# Mutating a minibinder against arsenate reductase

The target is arsenate reductase from Sphingobacteriia: MKIYGIPNCNTVKKTLDWFRLHEIDFNFHDFKKLGVDQLKLEEWSEHLGWEALLNKRGTTWKMLSPEIQNSITSKDSAFKLMQEKVSVIKRPVIETGSGSVLLGFNEEQLGDLLIKLKRNIK

The starting design is an 82-residue minibinder: QSRTVRKTYRVIRRVRRRYGGDPGLRRLFRRFYRIVAEADEDDDEDDYEDAAENFSENLLSIAKRDGLDAEKILRIIIEVFQ

Co-folded model of the target and the binder:
């Protein structure tokens, strides 16, 4: 399992605590320390769509000038912004190892993941 | 309270003292106050740092557009955030 995010984000903390509580091993990728490469953004966008990756609810996006906000019209323009200002990426991004990609903290999806993982161990 | 937000408020106060009559700056300052007041609970100090950087870029851009002393404003930003 690989989890991507910003460690100070409350939703990211909640997700990591959930994985620790259920004793699920994971590697954490800190966007602020490591950035994000374009190949990862393309892979996630194929699962979710590039618009779904864009965090417009946060202060980073909201404090961009209207000119910059209006310039984000394609995956290429969105990925460039995401690499320059990683805080505009919705987080966490969870790569389950089975080829699926989860976005954010969703108790139903994580519960389903836990059931699947426990069955495979048994 | 975010340390970065407090510092950004100090920049606003110092810039407003000298250029508070500029309509573009007044709109920018109101926008910052509103965005902070309505901030999502998932916003953290890293988000506020990026927002302050975006604010500073907007501030300097408006200052240049409106013929204000952008070098003095940049000095204020640097002094507050050091």

The site centers on a helical stretch of the target that includes Thr59, Thr60, Lys62 and Met63. Around it lie the target's positively charged Lys32, Arg57, Lys85 and Arg91, and a patch running from Ile6 to Thr11. The binder closes its second and third helices around the methionine, while the acidic loop between them reaches toward that patch.

None of these binders has been made or tested, so every structure and outcome is a prediction. Each mutant is compared with the baseline, the best design up to that point.

## Ile35Glu + Glu57Tyr

With Ile35Glu + Glu57Tyr, the binder's predicted hold on the target loosens sharply. Ile35, on the binder's second helix, normally rests against target Thr59, Lys62 and Met63, whereas binder Glu57 only grazes target Lys85. The mutant cannot be placed reliably. Burying a charge at position 35 is a plausible cause, though the two mutations are not separated.

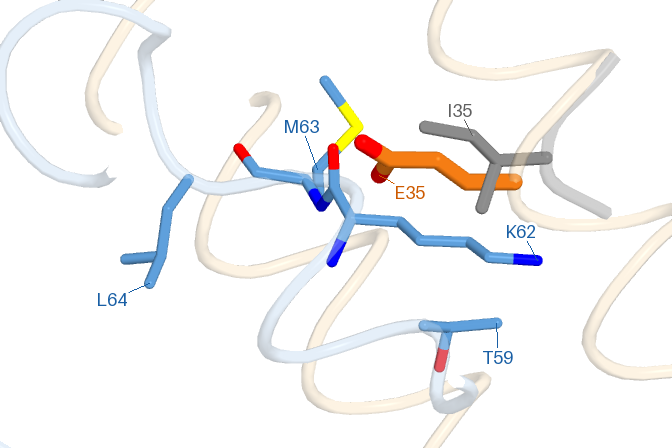
Ile35Glu overlaid on the baseline's pose near target Thr59, Lys62, Met63 and Leu64, with the old side chain gray, the new one orange and target residues blue. Dashes in these pictures mark polar contacts in a single prediction; only those that persist from model to model count as bonds in the text.

## Ile35Asn

Applied to the baseline, Ile35Asn is predicted to strongly disfavor binding. This mutation alone leaves the binder without a dependable docking position. Asparagine is uncharged and close to isoleucine in size, which suggests that the surface formed by target Thr59, Lys62 and Met63 needs a well-fitting nonpolar partner.

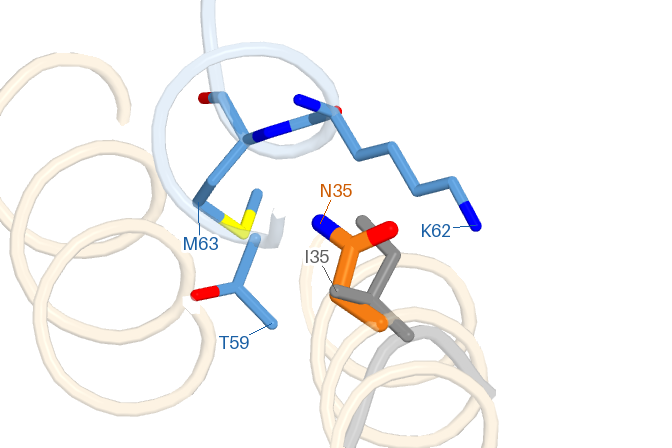
Ile35Asn overlaid on the baseline's pose beside target Thr59, Lys62 and Met63.

## Asp43Ile + Asp46Asn + Tyr48Ser

Asp43Ile + Asp46Asn + Tyr48Ser: a much worse binder, as modelled. In the baseline, binder Asp43 hydrogen-bonds to both the backbone and side chain of target Thr59, and binder Tyr48 leans on the same threonine. Binder Asp46 touches target Ile6 and Lys32. No trustworthy complex emerges, perhaps because isoleucine cannot make those hydrogen bonds and serine cannot fill in for a ring.

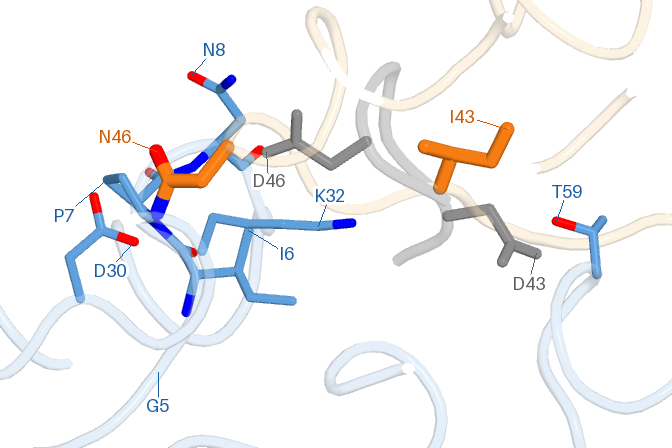
Asp46Asn and Asp43Ile overlaid on the baseline's pose near target Ile6, Asn8, Lys32 and Thr59.

## Asn54Gln

With Asn54Gln in place, the target is expected to be engaged far less well than by the baseline. Asn54, on the binder's third helix, hydrogen-bonds to the target's Thr60 backbone and to its Lys85. Glutamine still touches target Met63 and Leu64 but makes neither bond, and binder Asp43 and Asp47 each lose a hydrogen bond, although Asp47 gains another to target Ser87. The extra carbon probably puts the amide out of position.

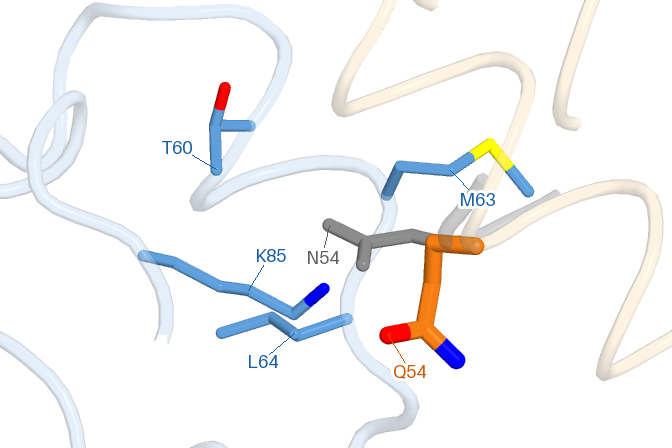
Asn54Gln among target Thr60, Met63, Leu64 and Lys85.

## Arg31Leu + Ala39Val + Glu41Ile

With Arg31Leu + Ala39Val + Glu41Ile introduced, computed affinity falls steeply. Binder Arg31 ordinarily hydrogen-bonds to the target backbone at Lys62 and Leu64, which a leucine side chain cannot do. In the binder's loop, Ala39 brushes target Thr59 and the Glu41 backbone bonds to target Asn10. The mutant's placement is uncertain, and any of the three mutations could contribute.

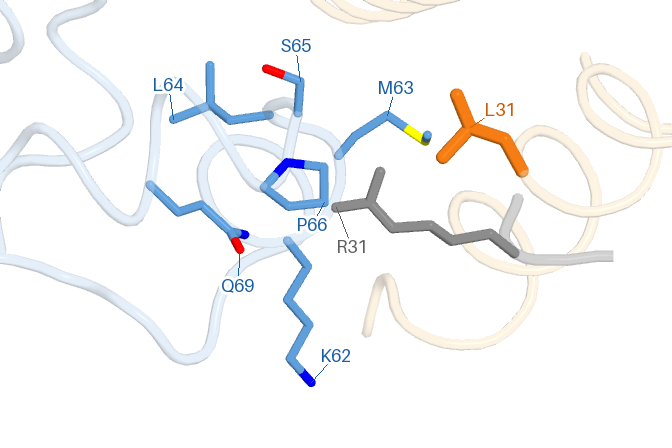
Arg31Leu overlaid on the baseline's pose near target Lys62 through Pro66 and Gln69.

## Arg31Glu + Asp42Tyr

With Arg31Glu + Asp42Tyr, the modelled grip on the target becomes much weaker. Binder Glu31 finds no lasting contact, giving up the arginine's backbone bonds. Binder Tyr42 lies against target Thr11 without aspartate's hydrogen bonds to it, and no longer touches target Cys9. A new bond from its backbone to target Arg91 apparently cannot cover these losses.

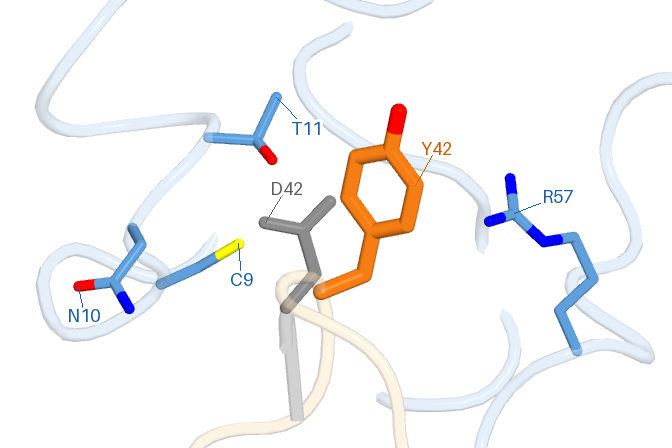
Asp42Tyr beside target Cys9, Asn10, Thr11 and Arg57.

## Leu28Ala + Ile35Met + Glu38Asp

Added to the baseline, Leu28Ala + Ile35Met + Glu38Asp weighs heavily against predicted binding. Binder Leu28 and Glu38 only skim target Met63 and Lys62, respectively, while binder Ile35 sits against both. With no reliable structure to inspect, one guess is that flexible methionine fits less well than branched isoleucine. Shortening the other two side chains may also matter.

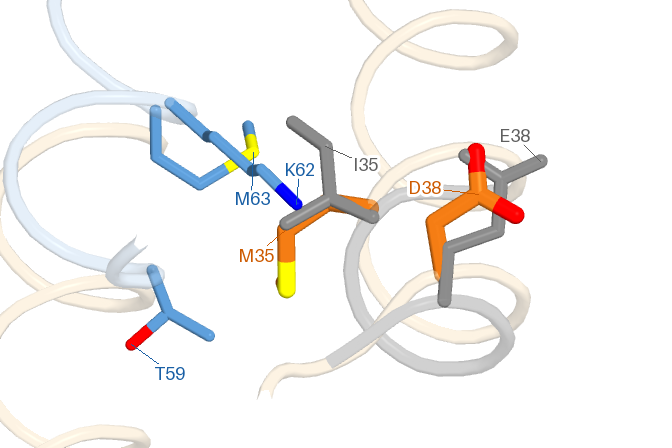
Ile35Met and Glu38Asp near target Thr59, Lys62 and Met63.

## Tyr48Ser + Ala51Leu

Tyr48Ser + Ala51Leu makes a far poorer binder in the prediction. Both original residues touch target Thr59 from the third helix, and binder Ala51 also meets target Met63. The mutant settles into no convincing arrangement. Serine may leave a gap, leucine may crowd a space suited to alanine, or both.

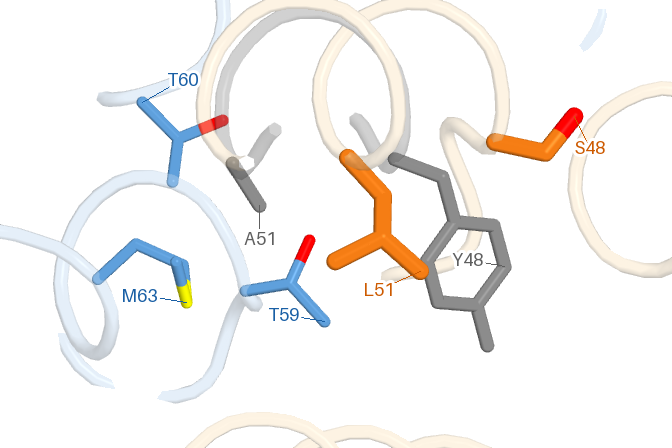
Ala51Leu and Tyr48Ser near target Thr59, Thr60 and Met63.

## Asp44Val + Asn54Ser

With Asp44Val + Asn54Ser in place, the binder is predicted to engage the target better than the baseline does. In the loop, binder Val44 keeps contact with target Asn8 but drops the hydrogen bond to the target's Cys9 backbone. Binder Ser54 touches only target Met63, giving up asparagine's hydrogen bonds. Elsewhere, the binder's Asp42 backbone gains a bond to target Arg91, while binder Glu41 and Asp47 each lose one. These contacts do not readily explain the gain. Both mutations carry forward into the new baseline.

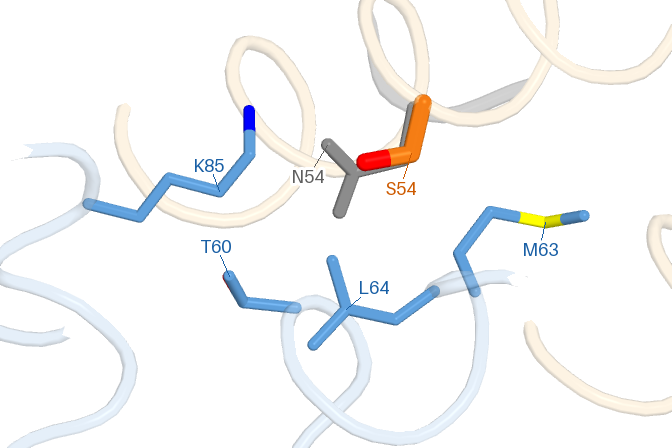
Asn54Ser among target Thr60, Met63, Leu64 and Lys85.

## Ser54Asp

Once Ser54Asp is introduced, expected affinity drops a long way. Binder Asp54 stays against target Met63 and adds a salt bridge to target Lys85, but its neighbors rearrange: binder Asp50 loses its hydrogen bond to target Ser87, binder Asp47 gains one, and binder Asp46 leaves target Ile6. Another negative charge on an already acidic helix may cost more than the salt bridge returns.

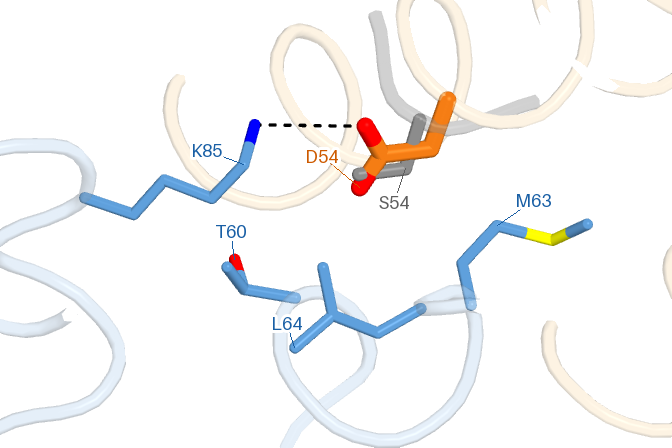
Ser54Asp among target Thr60, Met63, Leu64 and Lys85.

## Ile35Tyr + Asp47Thr + Asn58Trp

With Ile35Tyr + Asp47Thr + Asn58Trp, the computed hold slackens greatly. Threonine cannot keep binder Asp47's salt bridge to target Arg91. Large rings replace binder Ile35, which lies against target Met63, and binder Asn58, which bonds to that methionine's backbone. Crowding is plausible, but the complex is too uncertain to show it.

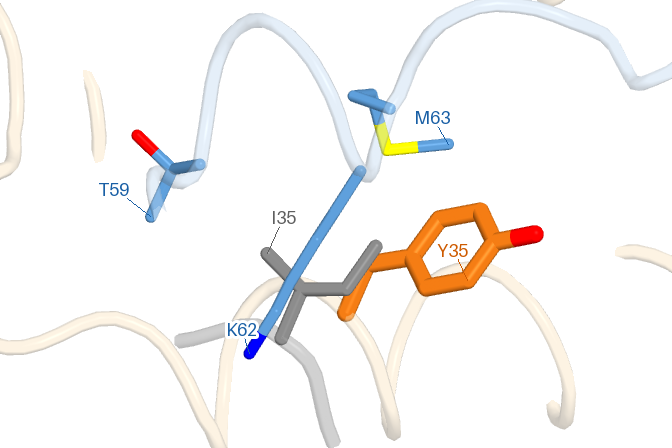
Ile35Tyr overlaid on the baseline's pose beside target Thr59, Lys62 and Met63.

## Glu41Gln + Glu53Asp + Ser54Met

Applied to the baseline, Glu41Gln + Glu53Asp + Ser54Met strongly disfavors modelled binding. Binder Gln41 hardly reaches target Asn10, and the shorter acid at position 53 loses the salt bridge to target Lys85. Binder Met54 spreads across target Thr60, Met63, Leu64 and Lys85, yet binder Asn58 loses its bond to the Met63 backbone. The added bulk may push neighboring contacts apart.

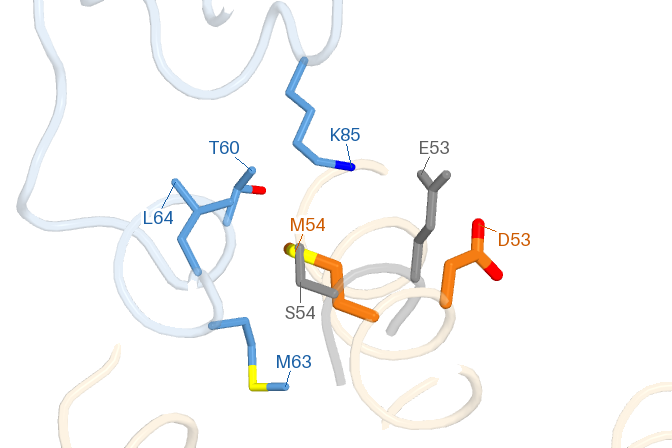
Ser54Met and Glu53Asp near target Thr60, Met63, Leu64 and Lys85.

## Glu38Arg + Asp43Asn + Phe55Lys

Glu38Arg + Asp43Asn + Phe55Lys: a much weaker predicted binder. In the baseline, binder Glu38 forms a salt bridge with target Lys62, binder Asp43 hydrogen-bonds to target Thr59, and binder Phe55 touches target Met63. The mutant has no well-defined position on the target. Reversing one charge, removing another and placing lysine against methionine could each do harm.

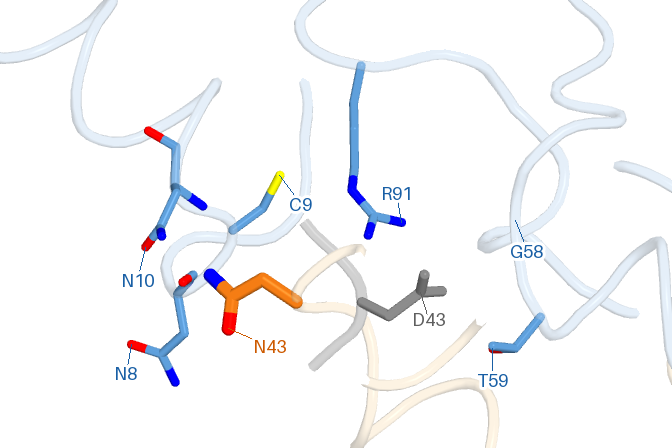
Asp43Asn overlaid on the baseline's pose near target Asn8, Cys9, Asn10, Gly58, Thr59 and Arg91.

## Ile35Met + Glu38Arg

With Ile35Met + Glu38Arg in place, computed engagement of the target is far worse than the baseline's. Binder Met35 reaches target Thr59 and Met63 but misses Lys62. Binder Arg38 bonds to that lysine through its own backbone, and the salt bridge is gone. Both mutations thus give up a contact with target Lys62, which may account for the loss.

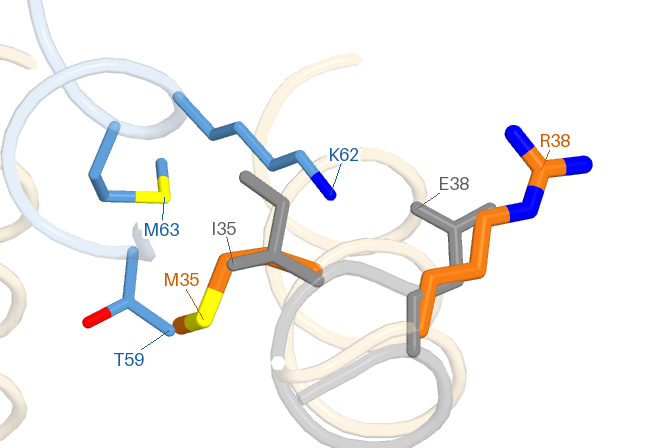
Ile35Met and Glu38Arg beside target Thr59, Lys62 and Met63.

## Asp46Ala

With Asp46Ala introduced, predicted affinity rises. Near the start of the binder's third helix, alanine touches target Ile6 and Lys32, as aspartate does. Binder Asp47 and Asp50 gain contacts with target Ser87, and Asp50 also meets target Lys85, while binder Val44 slips off target Asn8. The aspartate makes no salt bridge here, so removing it may spare the cost of partly burying a charge. This mutant becomes the baseline.

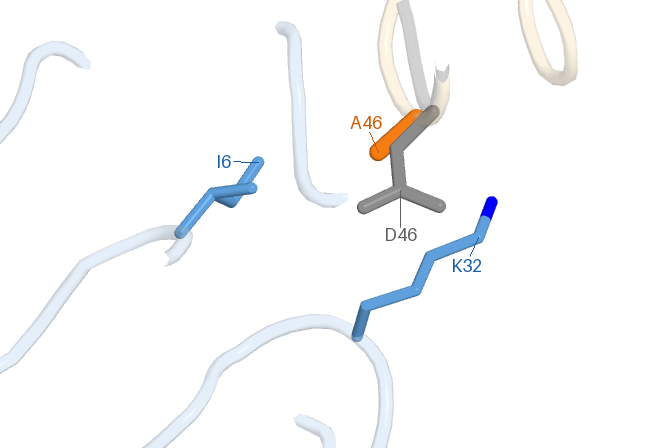
Asp46Ala beside target Ile6 and Lys32.

## Val44Thr + Asp47Glu + Asn58Gln

With Val44Thr + Asp47Glu + Asn58Gln, the binder's modelled hold tightens. Where valine touches only target Cys9, binder Thr44 also reaches target Ile6 and Asn8. Binder Glu47 keeps the salt bridge to target Arg91, though not the backbone bond to target Thr60. Binder Gln58 retains the bond to the target's Met63 backbone and adds contact with its Ser65. Binder Asp50 loses its salt bridge to target Lys32.

These modest changes appear to refine the fit, but none can be credited alone. All three carry forward.

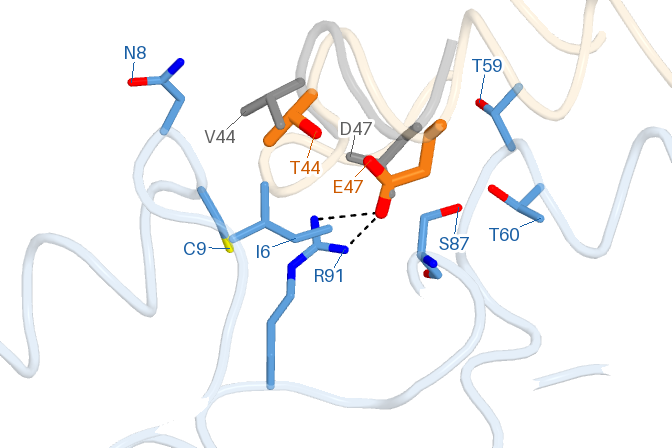
Val44Thr and Asp47Glu near target Ile6, Asn8, Cys9, Thr59, Thr60, Ser87 and Arg91.

## Asp40Ser

Applied to the baseline, Asp40Ser is predicted to be roughly neutral for binding. Asp40, in the binder's loop, forms a salt bridge with target Arg57, which serine only grazes. The pair may be worth little because water competes for both charges. The baseline keeps Asp40.

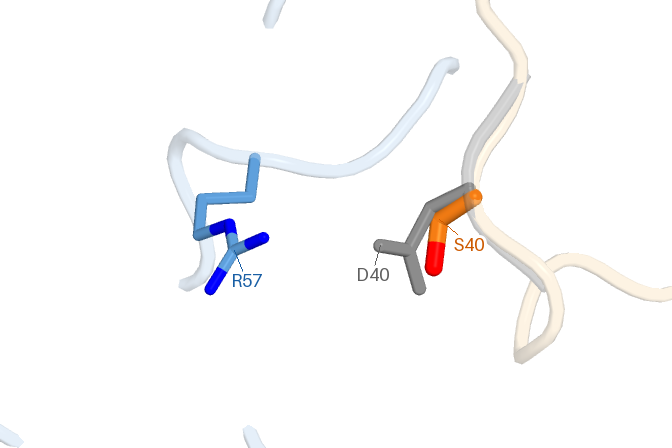
Asp40Ser beside target Arg57.

## What this target wants from a binder

The best design carries Asp44Thr + Asp46Ala + Asp47Glu + Asn54Ser + Asn58Gln. Its interface is modelled with confidence, and it is predicted to bind far better than the start.

Its sequence is: QSRTVRKTYRVIRRVRRRYGGDPGLRRLFRRFYRIVAEADEDDTEAEYEDAAESFSEQLLSIAKRDGLDAEKILRIIIEVFQ

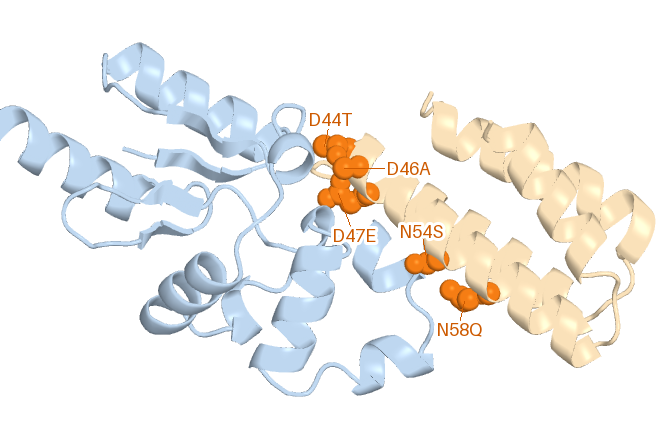
The whole final complex, with the target pale blue, the binder pale orange and the side chains that differ from the start as orange spheres.

The predictions favor a close nonpolar fit around target Met63, supplied by binder Phe32, Ile35, Ala51 and Phe55. The evidence is clearest for Ile35: every mutant replacing it fares much worse, although only asparagine is tried alone.

Around that core, the favored designs keep binder Arg31 bonded to the target backbone, binder Asp42 on target Thr11, and binder Asp43 and Tyr48 on target Thr59. Acids at binder positions 47 and 53 pair with target Arg91 and Lys85. Support for these, as for binder Thr44 and Gln58, comes from combined mutations.

Small, uncharged side chains do best at binder position 46, with alanine, and apparently at 54, with serine. The predictions argue against glutamine or aspartate at 54, and probably against added bulk at 35, 51 or 54. A salt bridge alone is a poor guide: the binder gains one at 54 and its predicted binding falls sharply, yet it loses one at 40 with little effect.